Designing a minibinder against a Flavobacterium XRE-family regulator

The target is a DNA-binding transcriptional regulator from Flavobacterium with an XRE-family helix-turn-helix domain. The starting binder, an 84-residue helical hairpin, lies along its long C-terminal helix. All structures and binding effects here are model predictions, not experimental findings.

Target: MAVNINNNIKNIRELKNYTQEYVADRLGMTQAGYSKIEKGISKVSLKKLEEIAAVLEVSIQNIIQFESEQYFEKRTKENVSTKSIDYSICQLLKDKIMLLEKLQHKMDLELKTYRDRFGML

Starting binder: SIEEKAREFGEVYRAAYSVFRAKKPLLKIARELLEEATENDNPELLREVVVIVDIVEDLAEELEELTEEKEEIQKEIDEEERRS

Predicted complex (target, then binder):
Amino acid sequence: MAVNINNNIKNIRELKNYTQEYVADRLGMTQAGYSKIEKGISKVSLKKLEEIAAVLEVSIQNIIQFESEQYFEKRTKENVSTKSIDYSICQLLKDKIMLLEKLQHKMDLELKTYRDRFGML
Amino acid sequence: SIEEKAREFGEVYRAAYSVFRAKKPLLKIARELLEEATENDNPELLREVVVIVDIVEDLAEELEELTEEKEEIQKEIDEEERRS
């Protein structure tokens, strides 16, 4: 698992045509220190992963679930949209919608109580 | 005065209700389109769901802010009633 994340960071950096030195500079660290992250020698904390994602201009989910063949296929076709859905995005949206629906239900109950006491708004 | 604060409460509540009315149908659409995009393996439709969910999250944040303002006014009303 850790090897996949670190290798994914390297692959995304290379796809974006960024050097290790550039990314390390943006992170405020030495190139040697950053290189250890890509090689899986250094452990990547959640906070460091957030910083790397910001520099690479991708989401943490893109890094965690990056499939180099899928990313390579996009680049090779230039630019033909993917033919299949990204299920990690689907699950994220499903979770967000579910939370928003719970909040909506709570507010709907509050407004029904208000309407019952004071009529229509 | 309690009467003035009650009027203010009503205005904030009405603003929250307007935001709620705008948010509710968008959230329903987001759910339905997510199901359709998933069933039909349609990444372009999924990208539209992302946009709609982003809008709904913005409206949810605005609704939360109005709800907090409403609760503050209610606290002020409760405190004035205890003093009399």
């Amino acid at each position: 698992m850790a090897v996949n994340i670190n290798n994914n960071i390297k692959n995304i950096r290379e796809l974006k045509n960024y050097t290790q030195e550039y990314v390390a500079d943006r992170l405020g660290m030495t190139q040697a220190g950053y290189s250890k992250i890509e090689k899986g020698i250094s452990k990547v904390s959640l906070k460091k992963l957030e910083e790397i994602a910001a520099v690479l201009e991708v989401s943490i989910q893109n890094i965690i679930q990056f499939e180099s063949e899928q990313y390579f296929e996009k680049r090779t076709k230039e630019n033909v949209s993917t033919k299949s859905i990204d299920y990690s995005i689907c699950q994220l949206l499903k979770d967000k919608i579910m939370l928003l629906e719970k909040l909506q239900h709570k507010m709907d109950l509050e407004l029904k109580t208000y309407r019952d006491r004071f009529g229509m708004l | 005065s309690i009467e003035e604060k009650a009027r203010e409460f009503g205005e904030v509540y009405r603003a929250a209700y307007s935001v709620f009315r705008a948010k509710k149908p968008l959230l329903k659409i987001a759910r339905e389109l997510l199901e359709e995009a998933t069933e039909n393996d349609n990444p372009e439709l999924l990208r539209e769901v992302v946009v709609i969910v982003d809008i709904v999250e913005d409206l949810a944040e605005e609704l939360e802010e109005l709800t907090e303002e409403k609760e503050e006014i209610q606290k002020e009303i409760d405190e004035e009633e205890r003093r009399s």

Initially, binder L34, L46 and V53 gather around target L93, while binder F20 and Y13 reach target L111 farther along. Each mutant is built on the incumbent, the best design so far, and compared with it. Substitutions always refer to the binder.

Assuming the binder acquires K24A+V56L+K75R, the complex is predicted to be about as stable as before. A24 gives up the salt bridge to target D108, L56 covers target L100 as the valine did, and R75 stays outside the interface. That bridge looks dispensable, and the starting design remains the incumbent.

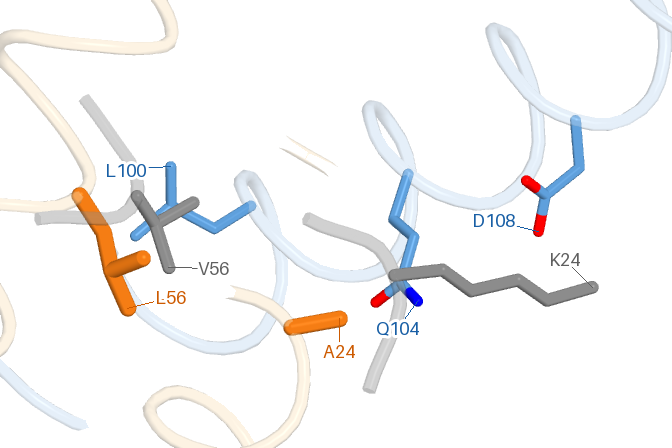
K24A and V56L by target L100, Q104 and D108, with old side chains gray, new ones orange and target residues blue. Dashes in these pictures mark polar contacts in a single prediction; only those that persist from model to model count as bonds in the text.

The predicted effect of K23Y+K24H+D41Q+A60I on binding is unfavorable. Originally, binder K23 and K24 engage target Q104, loop residue D41 hydrogen-bonds to the backbone of target I85, and A60 grazes target L100. The mutant cannot be placed reliably, so the cause stays open.

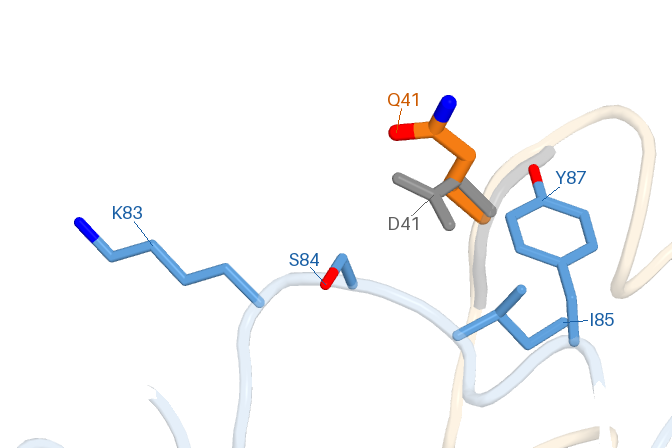
D41Q laid onto the earlier pose, near target K83, S84, I85 and Y87.

Consider R31Q+E44Q+L46A. Relative to the incumbent, predicted affinity is lowered. Binder E44 has no regular partner, but R31 pairs with target E101, and binder L46 nestles among target I85, I89, C90 and L93. Removing a charge and most of that leucine could each hurt, though the new binding mode is too uncertain to tell.

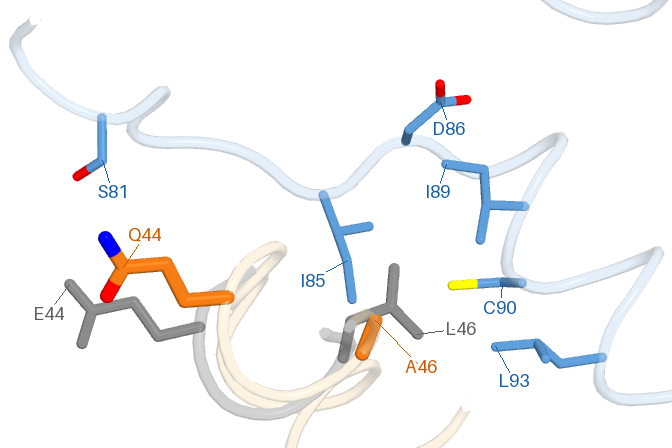
L46A and E44Q laid onto the earlier pose, near target I85, I89, C90 and L93.

L27M+R31H+R47N: a worse binder, by prediction. In the incumbent, L27 spans target I97 to Q104, R31 lies over target I97 on its way to E101, and R47 is peripheral. Histidine is shorter than arginine and mostly uncharged, but no dependable pose shows what it does here.

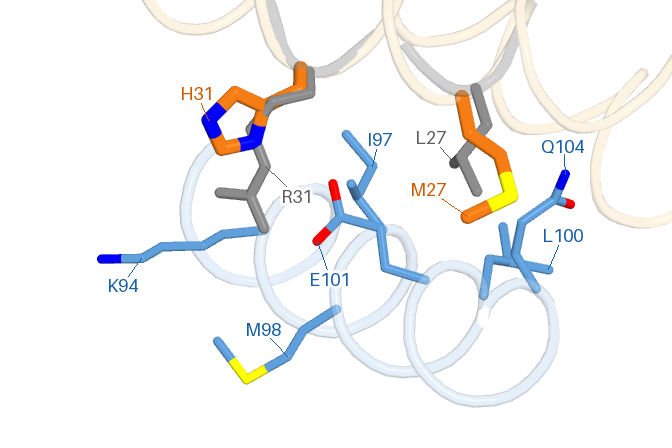
L27M and R31H laid onto the earlier pose, near target I97, L100, E101 and Q104.

Adding A30N+R31F+D41E+N42M should make binding weaker. Binder A30 and N42 originally just brush target I97 and I85, D41 holds the target backbone, and the new arrangement is again unresolved. Each mutant lacking R31 has fared worse, which suggests its salt bridge matters, although other substitutions always came along.

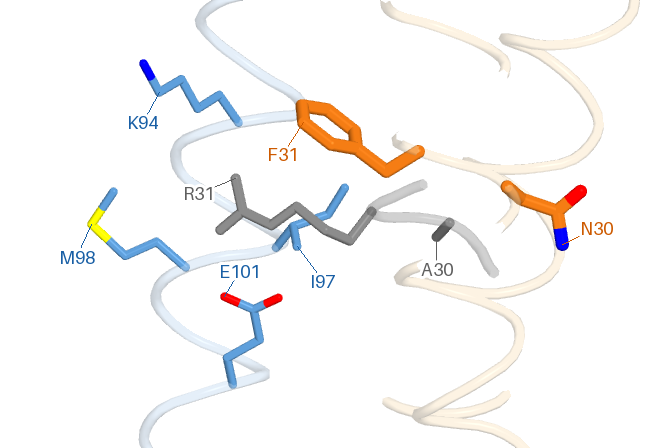
R31F and A30N laid onto the earlier pose, near target K94, I97, M98 and E101.

With K23I+L33G+T38I+E65A, the modelled complex is more stable. On the first helix, I23 trades a hydrogen bond to target Q104 for packing, and I38 settles against target C90, which threonine only skimmed. G33 makes little contact and A65 none. The binder also shifts toward the target's N-terminal domain, bringing binder A22 onto target V3 and binder L45 onto target L46. Added nonpolar contact plausibly helps, and this mutant becomes the incumbent.

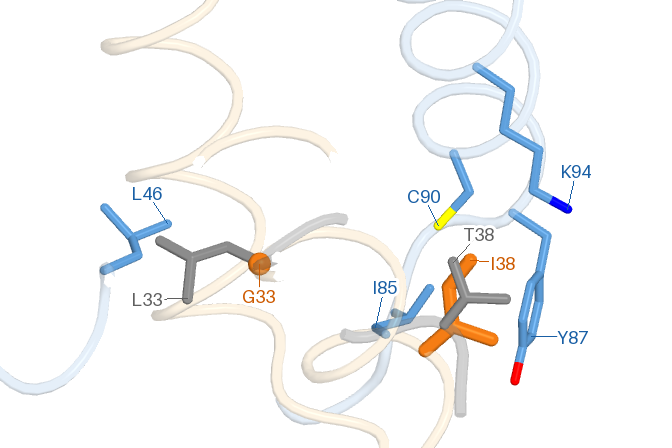
T38I and L33G near target L46, I85, Y87 and C90, with the old binder laid onto the new pose.

For N42S+K70L+E71Q, the computed effect on binding is strongly favorable. On the second helix, L70 replaces lysine against target Y114, giving the ring a wholly nonpolar partner. Q71 gains a hydrogen bond to target E110, which the former glutamate would tend to repel. S42 remains marginal. Either of the first two changes could explain the gain, and all three carry forward.

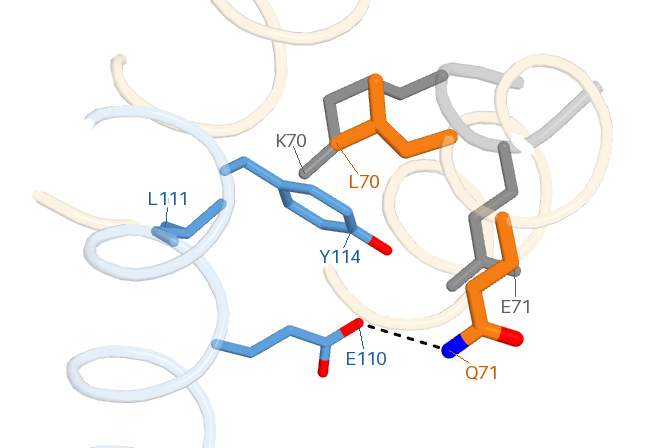
K70L and E71Q beside target E110, L111 and Y114.

Take L34G+E36K+V50L. Predicted affinity falls. G34 abandons the leucine's packing on target C90, L93 and K94, and K36 loses the glutamate's contact with target K47. L50 still reaches target L93, but the pose moves. Uncovering that hydrophobic patch is a likely cost, as is putting lysine near lysine.

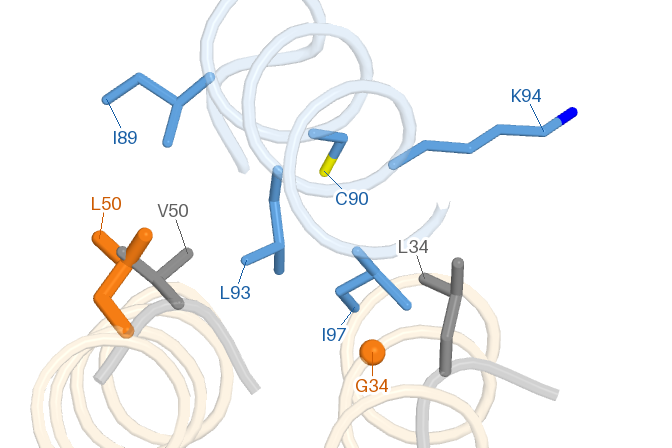
L34G and V50L near target C90, L93, K94 and I97.

A22V+L27V+A30I: essentially no change in predicted binding. V22 leaves target V3, and the shorter V27 retains target E101 but loses I97 and L100. I30 stays on target I97, which binder L34 now also touches. Neighbors may be covering for the missing leucine, and the incumbent stays.

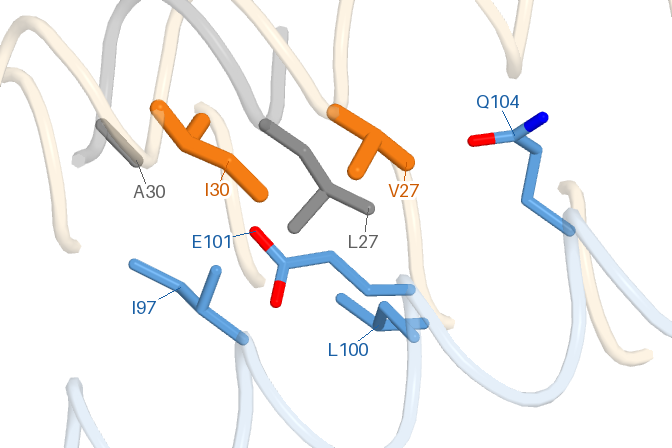
L27V and A30I beside target I97, L100, E101 and Q104.

Introducing A37Q+V53A+L70V should make binding much weaker. A53 keeps target K96 but loses the valine's contacts with L93 and I97. V70 still meets target Y114 with a smaller side chain, and position 37 remains at the fringe. Thinner hydrophobic packing is the likely problem, and a new salt bridge from binder D54 to target K96 does not rescue it.

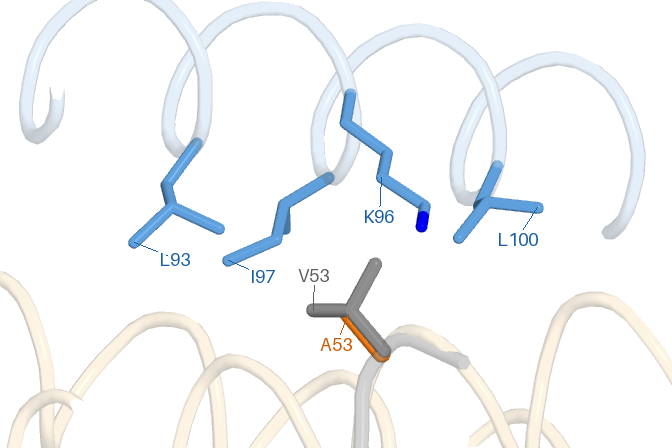
V53A facing target L93, K96, I97 and L100.

If the binder takes on K24F+A30Y+E48D, the complex is expected to be far less stable. F24 stays on target Q104, while D48 loses target I60 and remains near the like-charged E50. Y30 reaches beyond target I97 to L93 and L100, even adding a backbone hydrogen bond. Yet binder L46 and V49 lose contacts with the same target helix, so the large ring may be crowding them out.

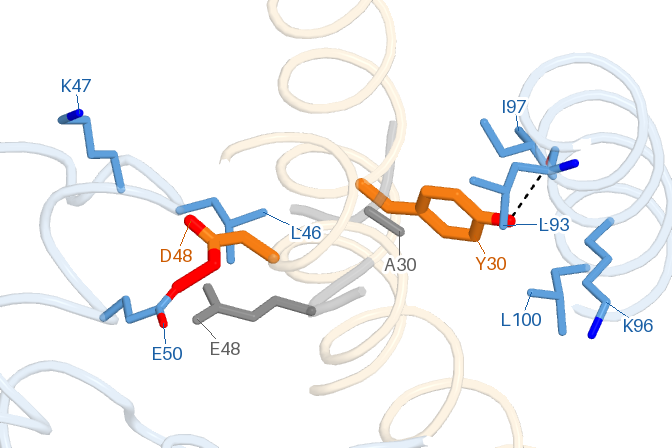
E48D and A30Y with target L46, E50, L93, I97 and L100.

The modelled effect of E48V+I52Q+T67S is roughly null. In a shifted pose, V48 leaves the repulsive target E50 for F72, and Q52 gives up target I64. S67 keeps the threonine's contact with target M107 and adds a hydrogen bond to E110. Gains and losses may cancel, and nothing is kept.

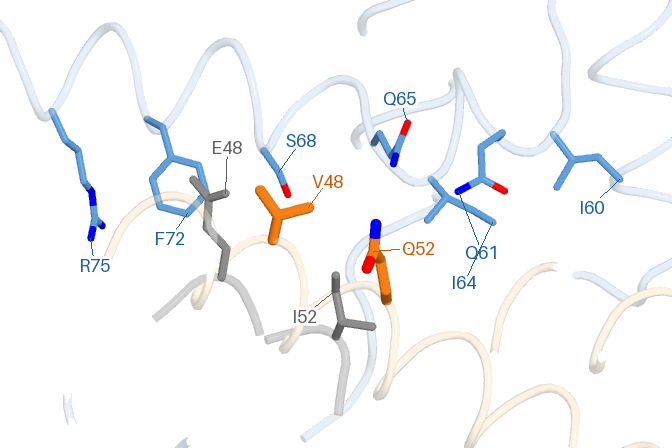
E48V and I52Q near target I60, I64 and F72.

Consider F20W+E62T+L63H. Computed affinity is lowered. W20 keeps the phenylalanine's partners and hydrogen-bonds to the backbone of target Q104. H63 extends from target M107 to L111, and position 62 stays uninvolved. However, the binder moves, and its Y13 loses a hydrogen bond to the backbone of target L111. Extra bulk and polarity may fit this greasy stretch poorly.

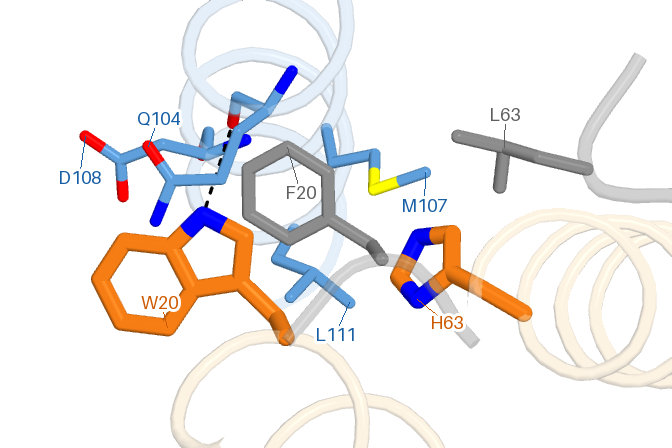
F20W and L63H against target Q104, M107, D108 and L111.

Y13F+S18Q+A30N+S42P: a far worse binder, as modelled. Phenylalanine lacks the hydroxyl with which Y13 can bond to target L111, and asparagine puts a polar group where A30 meets target I97. Binder S18 and S42 have only glancing contacts, though proline could distort the loop. No credible pose emerges to separate these possibilities.

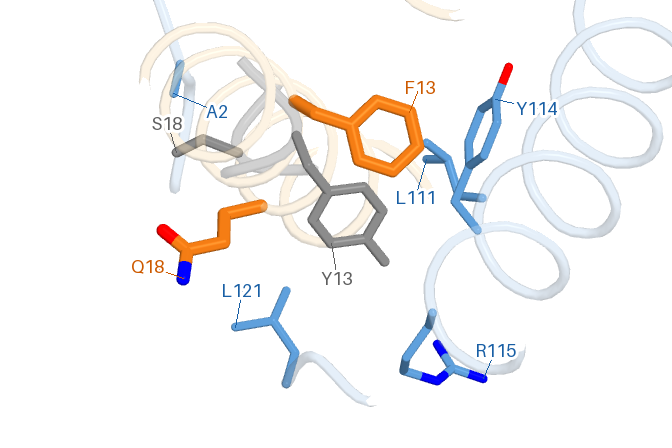
Y13F and S18Q laid onto the earlier pose, near target A2, L111, Y114 and L121.

Adding D41G+E64L+T67S should make binding tighter. L64 packs against target L103, which glutamate hardly reached, and S67 again bonds to target E110. G41 surrenders the aspartate's hold on target S84 and I85, so that hold appears unnecessary here. Matching leucine with leucine is an appealing explanation, but it is not tested alone. This is the new incumbent.

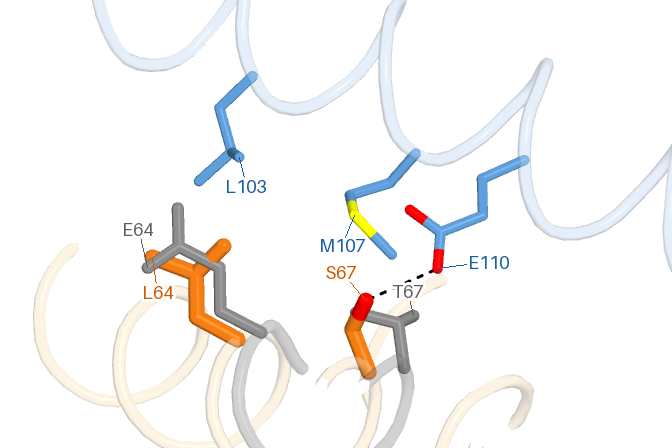
T67S and E64L beside target L103, M107 and E110.

Given K24A+E48V+Q74E, predicted stability stays about the same. A24 largely lets go of target Q104, and V48 escapes target E50 but loses L46. E74 swaps a hydrogen bond to target R117 for a salt bridge while losing F118. Tidier charge pairing may merely offset lost packing, and the incumbent holds.

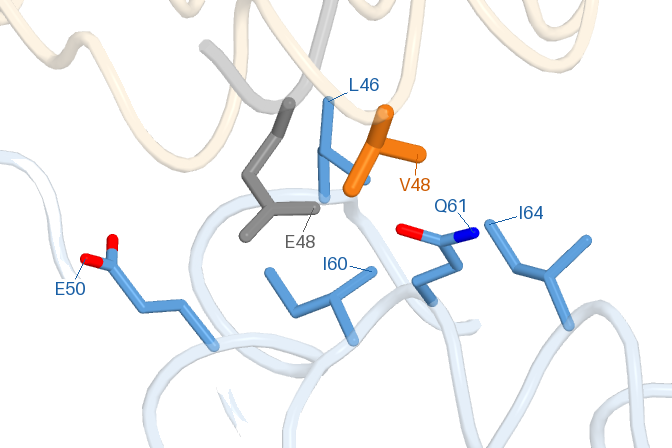
E48V near target L46, E50, I60 and I64.

The expected effect of A22K+L27M+E48Y+E81I on binding is about neutral. K22 leaves target V3, and I81 drops a faint contact with target R117. M27 keeps target L100 and E101 and adds Q104, while Y48 retains only target I60. These positions seem tolerant, but the mutant is not adopted.

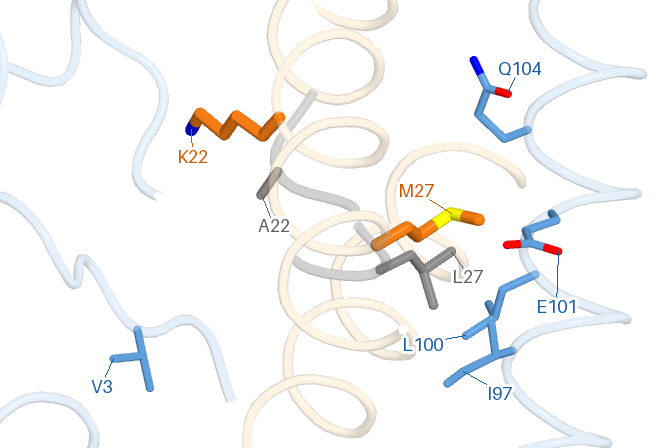
L27M and A22K with target V3, L100, E101 and Q104.

Take Y13S+R14Q+E32K. Predicted affinity drops. Serine keeps none of the tyrosine's packing on target L111, Y114, R115 and L121, and the pose shifts. Positions 14 and 32 have little or no contact before or after, so the missing ring is the most likely cause.

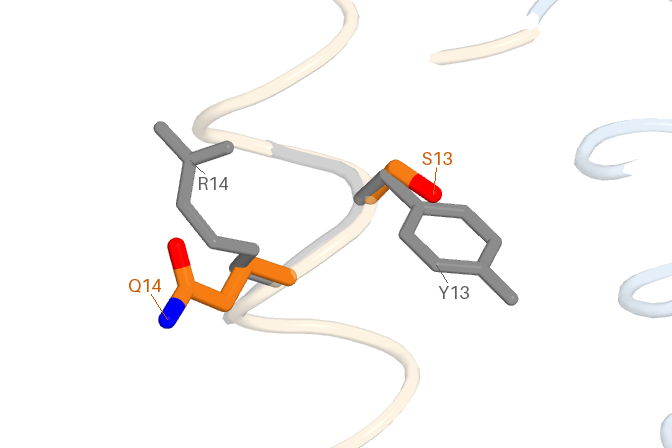
Y13S and R14Q, with the old binder laid onto the new pose and no target residue close enough to draw.

The best design overall is therefore the mutant that added D41G+E64L+T67S, which also inherits K23I+L33G+T38I+E65A and N42S+K70L+E71Q. It is predicted to bind far better than the start, with a confidently modelled interface.

Final binder: SIEEKAREFGEVYRAAYSVFRAIKPLLKIAREGLEEAIENGSPELLREVVVIVDIVEDLAEELLALSEELQEIQKEIDEEERRS

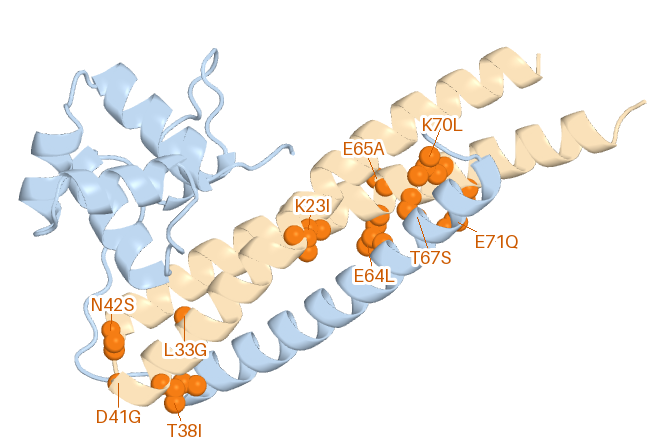
The final complex, with the target pale blue, the binder pale orange and side chains that differ from the start as orange spheres.

The predictions favor continuous hydrophobic cover along the target's long helix, though every substitution was tested in company. Around target C90, L93 and I97, that means aliphatic side chains at binder L34, I38, L46 and V53. Farther along, binder F20, L63 and L64 cover the stretch from target L103 to L111, and binder Y13 and L70 meet target Y114. At the edges, the favored partners are arginine at binder 31 for target E101, and neutral hydrogen-bonding residues at 67 and 71 near target E110. Binder positions 22, 24, 27 and 48 appear more forgiving.

The predictions argue against shrinking binder 13, 34, 46 or 53, replacing R31, or putting tyrosine or asparagine at 30, where alanine and isoleucine both fit. They also caution against enlarging F20 while making 63 polar, since a new hydrogen bond may count for little if the surrounding packing is disturbed.